Nanobody designs against a bacterial UBC core domain-containing protein

Target, the UBC core domain-containing protein: MSLLPSADRRYLAGRGLEYREVTDGAQRGVILTGFRLPSAKYQVDAASILILLPSGYPDVAPDMFYALPWLQLVPAQRYPKAADQPVQFEGHRWQRWSRHNTSWRPGVDGLSTMLKRVEQALLEAA

Starting nanobody, numbered sequentially along the chain: QVQLVESGGGLVQPGRSLRLSCAASGYTSSFIYMAWYRQAPGKQRELVASILNNGNTKYADSVKGRFTISRDNGKNTVYLQMNSLKPEDTAVYYCNVNGPLYWGQGTQVTVSS

Backbone model:
């Protein structure tokens, strides 16, 4: 059975994003593979992005997102502010991006909302 | 526990070639990101080349056209083919996977006449 609402699946397909639904113990999530990064900002041009799905999703918001590989700003070769802590998931230590949201609208918001926040965070990071 | 074992370094004359290997063991049937970094005396460690599990590569400008990174899907191994070596390529070369936590111990490459 899919972990994602049909609206999220349509959104991901409409954007042509490759993804897989994943579990690790009680934690459930979605991993976006080959997620494009802002040009010339990081040491790689694409990454895997993990979004953990809380109990009650989509009525309850995901909180943080996680990147693999860990993303370093170039040319400085340092990790962005609030993105220097690991989280273990699926046998890997993912880079936790602590970006907290101010609001979430049950019945309206979903992965389209969350991915806009991810994209903005990746663009603005310093 | 991930362990990285580098090999293939050495002393070579300018213009010659070397092939570095790094075998990764421990957990995982696939690493998303594998990379070679290098550090010359008195300089910061710098990215040389990286390769993602989808085959996408990135190179430092100083090595483009001379170095080729590749990976063996079945062996969790990353390679660096280093052609047309220059004295400026002299450094300790480090293998890295996925992030800051997993580094090899380094292999010395020395290019001198």
């Amino acid at each position: 059975m899919s972990l994602l609402p049909s609206a999220d699946r349509r959104y991901l397909a409409g954007r042509g994003l490759e993804y897989r639904e994943v579990t690790d113990g009680a934690q459930r999530g979605v991993i976006l593979t080959g997620f494009r990064l802002p040009s010339a900002k990081y040491q790689v041009d694409a990454a895997s992005i993990l979004i953990l799905l809380p109990s009650g999703y989509p009525d309850v918001a995901p909180d943080m997102f996680y990147a693999l590989p860990w993303l370093q700003l170039v040319p400085a070769q340092r990790y962005p502010k609030a993105a220097d802590q690991p989280v273990q998931f699926e046998g890997h230590r993912w880079q936790r991006w602590s970006r907290h949201n101010t609001s979430w609208r049950p019945g309206v918001d979903g992965l389209s909302t969350m991915l806009k926040r991810v994209e903005q965070a990746l663009l603005e990071a310093a | 526990q991930v362990q990285l074992v580098e090999s293939g370094g050495g002393l070579v004359q300018p213009g010659r070639s070397l092939r570095l290997s790094c075998a990764a063991s421990g957990y995982t049937s696939s690493f998303i990101y594998m990379a070679w970094y290098r550090q010359a005396p008195g300089k910061q460690r710098e990215l040389v080349a990286s390769i993602l599990n989808n085959g996408n590569t990135k190179y430092a400008d100083s090595v483009k056209g001379r170095f080729t990174i590749s990976r063996d899907n079945g062996k969790n191994t990353v390679y660096l083919q280093m052609n047309s070596l220059k004295p400026e390529d002299t450094a300790v070369y480090y293998c890295n996977v996925n992030g800051p936590l997993y580094w090899g111990q380094g292999t010395q490459v020395t290019v001198s006449s």

All structures and outcomes here come from a structural model and are predictions that no measurement has verified.

1. P100A, in the nanobody's CDR3, leaves the design about as likely to bind, by the model. The proline rests against target W70 and Y79, whereas alanine only grazes Q72 and Y79. Nanobody G99 gains backbone hydrogen bonds to target Q72 and Y79, while nanobody L47 and K58 lose hydrogen bonds elsewhere, so gains and losses may cancel. The starting design remains the baseline.

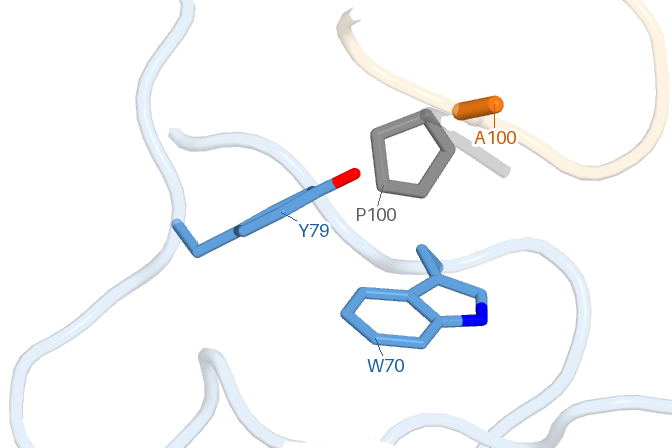
P100A beside target W70 and Y79, with the old side chain in gray, the new one in orange and target residues in blue. These views use one predicted model apiece and draw its polar contacts as dashes; only those that persist from model to model count as bonds in the text.

2. With Y33E in CDR1, the model finds binding less likely. The tyrosine lies against target Q43, V44 and P69, and the mutant has no reliable placement on the target. A charged carboxylate is probably a poor substitute for a broad ring on this largely nonpolar patch.

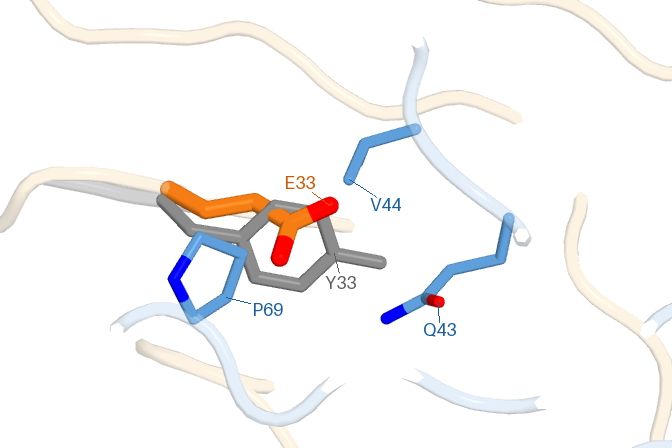
Y33E, overlaid on the baseline pose, with target Q43, V44 and P69.

3. T28A makes no real difference to the predicted likelihood of binding. This CDR1 threonine leans on target H92, and alanine keeps no consistent contact. The threonine's contribution appears dispensable, but removing it brings no benefit, so the baseline keeps T28.

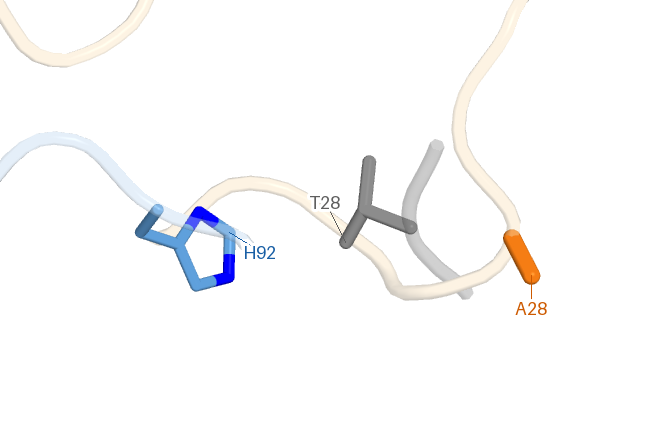
T28A next to target H92.

4. The CDR1 mutant S30R is less likely to bind, by the model. Serine only brushes target H92, and with arginine the complex becomes uncertain. So faint an original contact does not explain the loss.

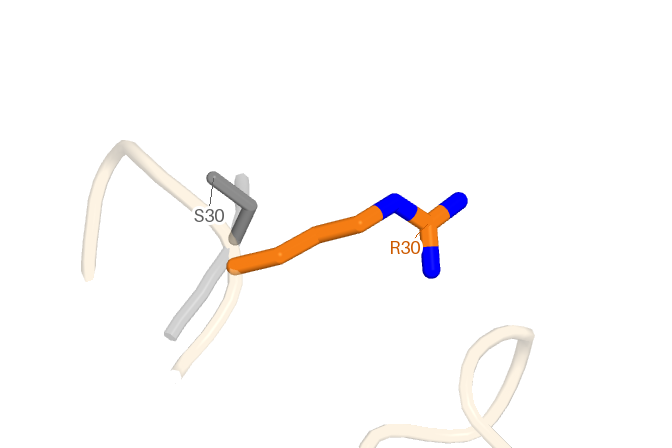
S30R, with no target residue near enough to be drawn.

5. S50R, in CDR2, lowers the modelled chance of binding. The serine sits just within reach of target Q43 and V44, and the mutant finds no dependable pose. A long, charged arginine may not fit where serine does, even with the acidic target D45 nearby.

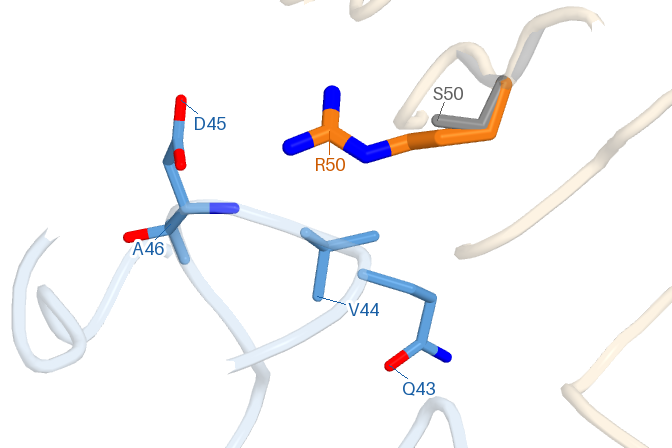
S50R, overlaid on the baseline pose, with target Q43, V44, D45 and A46.

6. By the model, K58S is about as likely to bind as the baseline. The CDR2 lysine forms a salt bridge with target D45, hydrogen-bonds to the backbone of Y42 and lies against Q43. Serine retains none of this, which suggests that these polar contacts add little overall, perhaps because water competes for them. The baseline keeps K58.

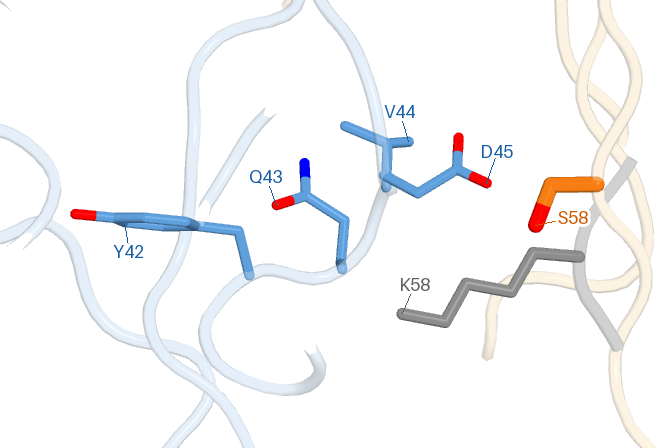
K58S with target Y42, Q43, V44 and D45.

7. S30G/N98F/L101G, spanning CDR1 and CDR3, is predicted to be less likely to bind. In the baseline, S30 skims target H92, N98 touches L68 and pairs its backbone with that of W70, and L101 rests on R93. The mutant has no settled pose. Added glycines could loosen the loops and phenylalanine could crowd the backbone pairing, but no single change can be blamed.

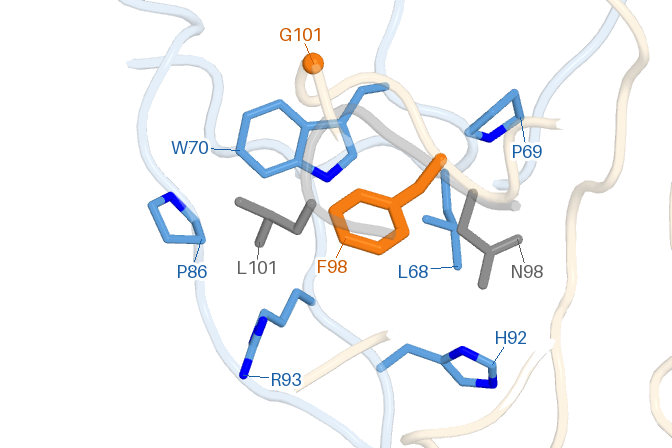
N98F/L101G with target L68, P69, W70, P86, H92 and R93.

8. Binding is less likely with Y33T, according to the model. The CDR1 tyrosine's contacts with target Q43, V44 and P69 give way to an uncertain complex. Threonine is uncharged and keeps a hydroxyl, but is probably too short to cover the patch. Charge alone therefore cannot account for both this result and that of Y33E.

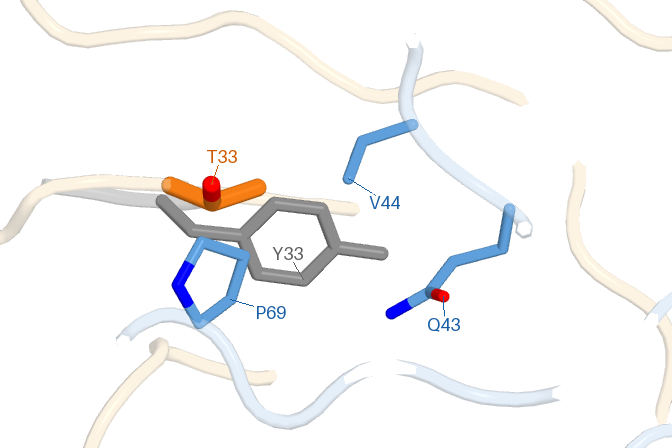
Y33T, overlaid on the baseline pose, with target Q43, V44 and P69.

9. L101Y makes the design far more likely to bind, by the model. Leucine at this CDR3 position meets only target R93, while tyrosine keeps that contact and also reaches W70 and P86. An aromatic ring suits tryptophan, proline and arginine neighbours, and the wider coverage plausibly explains the gain. This mutant becomes the baseline.

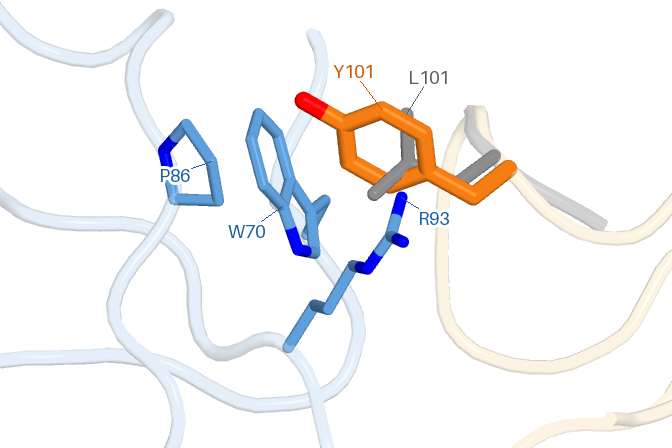
L101Y among target W70, P86 and R93.

10. I32V/N98E/P100F raises the predicted likelihood of binding again and becomes the baseline. In CDR1, V32 keeps the isoleucine's contact with target L68. In CDR3, E98 preserves the backbone pairing with target W70 but leaves L68, and F100 lies against W70 and R93, where proline met W70 and Y79.

Nanobody Y27, S29 and Q44 gain hydrogen bonds to the backbones of target R93, G91 and P75, respectively. Meanwhile, nanobody K58 lets go of target Y42 and Q43, and nanobody Y101 leaves target W70. The interface seems to have shifted, and the credit cannot be divided among the changes.

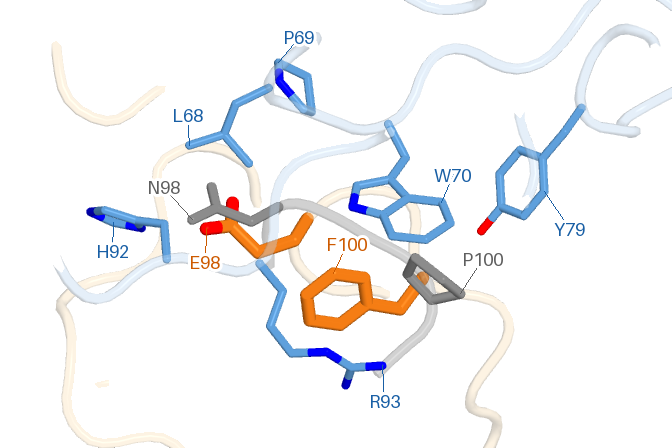
N98E/P100F with target L68, P69, W70, Y79, H92 and R93.

11. The model rates Y33F far less likely to bind than the new baseline. The CDR1 tyrosine now rests on target V44 and P69, and with phenylalanine the nanobody cannot be placed reliably. Only the hydroxyl is removed, and it has no evident hydrogen bond to the target, so the contacts do not explain the size of the loss. Together with Y33E and Y33T, this suggests that both ring and hydroxyl matter.

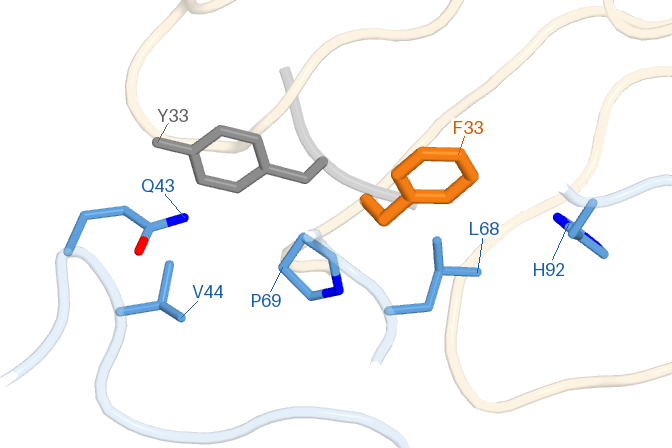
Y33F with target Q43, V44, L68, P69 and H92.

12. E98L sharply reduces the modelled likelihood of binding. The CDR3 glutamate holds target W70 backbone to backbone, a pairing that leucine could also make in principle, yet the mutant's pose is unresolved. Asparagine and glutamate both support the pairing, while leucine and the earlier mutant containing phenylalanine do not. The position may need a polar side chain.

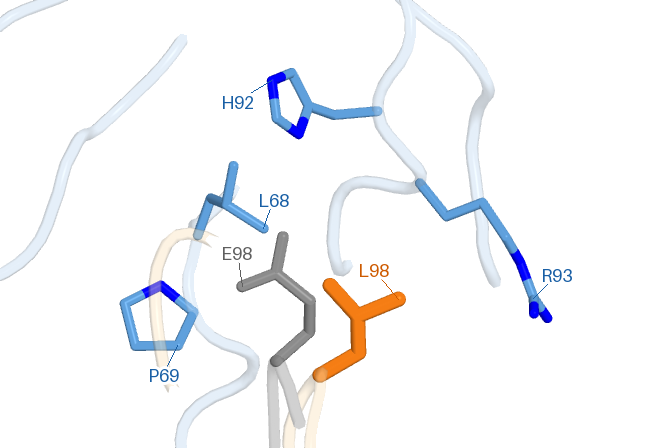
E98L, overlaid on the baseline pose, with target L68, P69, H92 and R93.

13. With G99A, binding becomes much less likely in the model. The backbone of this CDR3 glycine hydrogen-bonds to target Q72 and Y79, and the alanine mutant has no stable placement. Even a methyl group may obstruct so close an approach, or the loop may need backbone angles that are easy only for glycine.

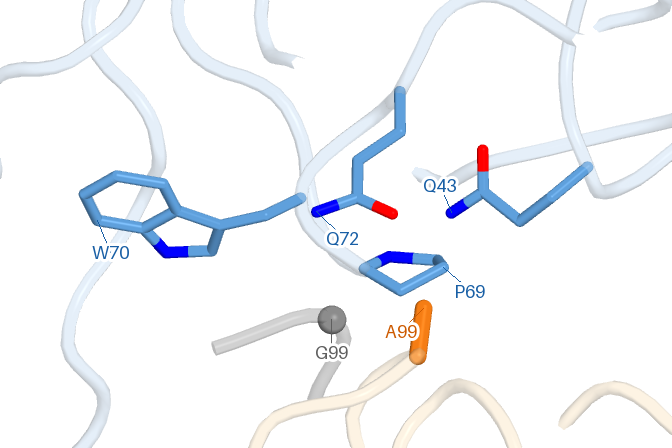
G99A with target Q43, P69, W70 and Q72.

14. S29R is far less likely to bind, by the model. The CDR1 serine hydrogen-bonds to the backbone of target G91, and no trustworthy pose emerges with arginine. The longer side chain probably cannot reproduce that short-range bond, and it would bring positive charge near target R93.

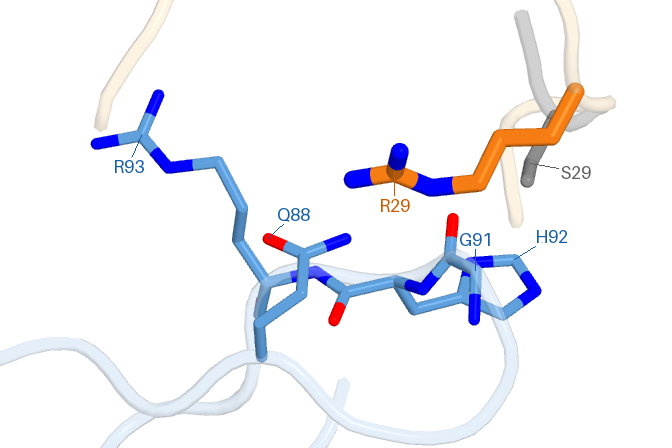
S29R, overlaid on the baseline pose, with target Q88, G91, H92 and R93.

15. For V32F, the predicted chance of binding falls steeply. The CDR1 valine sits against target L68, as isoleucine did before it, whereas phenylalanine leaves the complex poorly defined. All are hydrophobic, so the likely difficulty is size or shape: a compact branched side chain fits where a rigid ring may not.

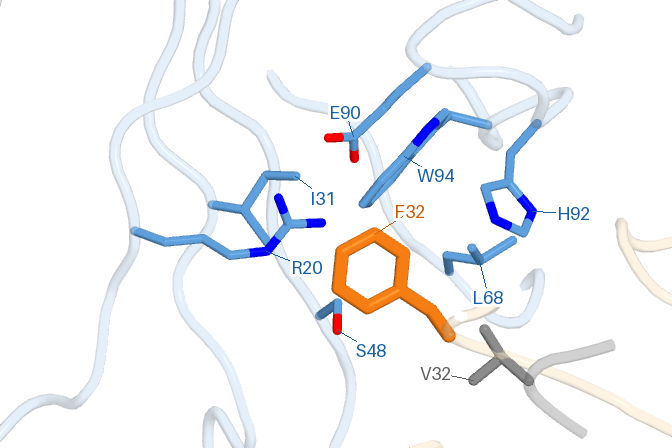
V32F with target L68, E90, H92 and W94 among the surrounding residues.

16. Y27F/S29V/G99V is much less likely to bind, according to the model. In the baseline, CDR1 residue Y27 lies on target R93 and hydrogen-bonds to its backbone, S29 bonds to target G91, and G99 in CDR3 bonds to target Q72 and Y79. The mutant, which lacks a credible pose, removes the hydroxyls at 27 and 29 and adds bulk at 99. Given G99A, the last change might be enough, but the effects are not separated.

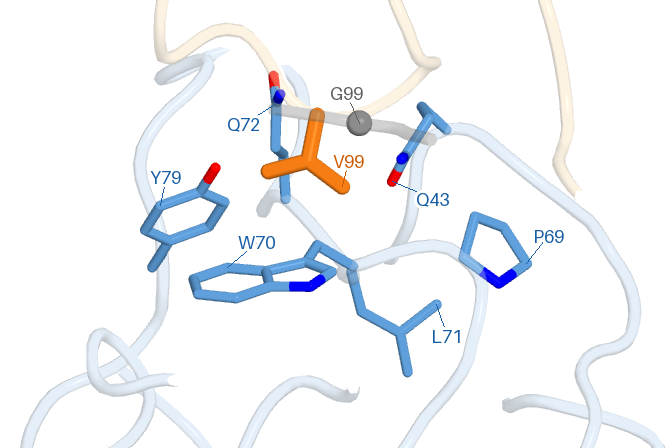
G99V, overlaid on the baseline pose, with target Q43, P69, W70, L71, Q72 and Y79.

17. F100N leaves the design far less likely to bind, by the model. Phenylalanine at this CDR3 position covers target W70 and R93. Asparagine still touches W70 and makes a backbone hydrogen bond to Y79, but loses R93. Nanobody E98 and Y101 regain contact with target L68 and W70, respectively, yet the hydrogen bonds from nanobody Y27, S29 and Q44 disappear. The ring may hold this baseline in the orientation that those bonds require, although the starting design tolerated alanine in place of proline here.

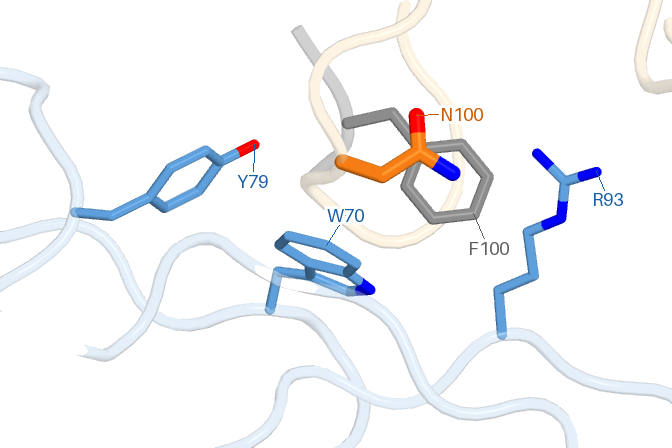
F100N with target W70, Y79 and R93.

18. Y101V is more likely to bind, by the model, and becomes the baseline. By this stage the CDR3 tyrosine has left its earlier partners and rests on target Y79, with a backbone hydrogen bond to it. Valine keeps both interactions and also meets Q72 and R78.

Nanobody framework residues Y37 and R45 add contacts with target Q77, and nanobody E98 returns to target L68. Nanobody G99 loses its bond to target Y79, and nanobody F100 leaves target R93. A smaller side chain may let this edge settle closer, which suggests that the preferred size at 101 depends on the rest of the loop.

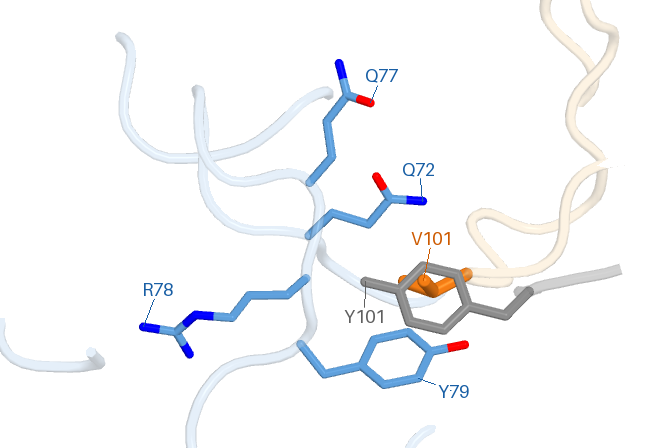
Y101V with target Q72, Q77, R78 and Y79.

The best design overall carries I32V/N98E/P100F/L101V. The model places it on the target with confidence and finds it far more likely to bind than the starting nanobody.

Final nanobody: QVQLVESGGGLVQPGRSLRLSCAASGYTSSFVYMAWYRQAPGKQRELVASILNNGNTKYADSVKGRFTISRDNGKNTVYLQMNSLKPEDTAVYYCNVEGFVYWGQGTQVTVSS

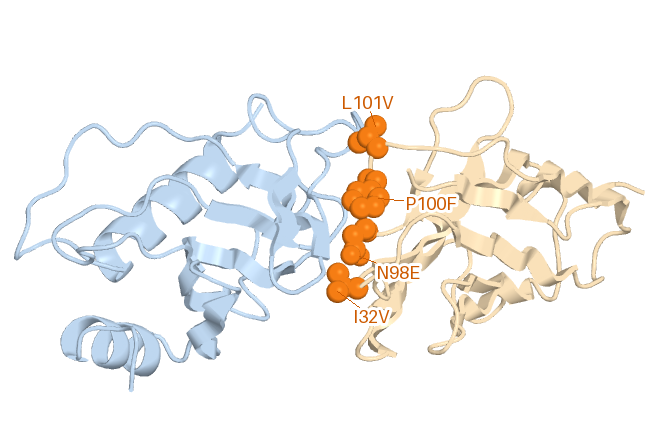
The whole final complex, with the target in pale blue, the nanobody in pale orange and the side chains that differ from the start as orange spheres.

The predictions favor a binder whose CDR3 runs closely along target L68, W70, Q72 and Y79, combining backbone hydrogen bonds with nonpolar contact. That calls for a polar residue such as glutamate at nanobody position 98, glycine at 99 and phenylalanine at 100 against target W70. At 101, tyrosine is preferred to leucine in the starting loop, but valine is preferred to tyrosine once V32, E98 and F100 are present.

In CDR1, the model favors a compact hydrophobic residue at 32 against target L68 and tyrosine specifically at 33 over target V44 and P69. Nanobody S29 and Y27 supply hydrogen bonds to the backbones of target G91 and R93, while framework Y37 and R45 hold target Q77. The nanobody's T28 contact with target H92 and its K58 salt bridge to target D45 appear optional, at least in the starting design.

The predictions disfavor arginine at nanobody positions 29, 30 and 50, a bulky ring at 32, every replacement tried for Y33, leucine at 98, even a small side chain at 99, and asparagine in place of F100.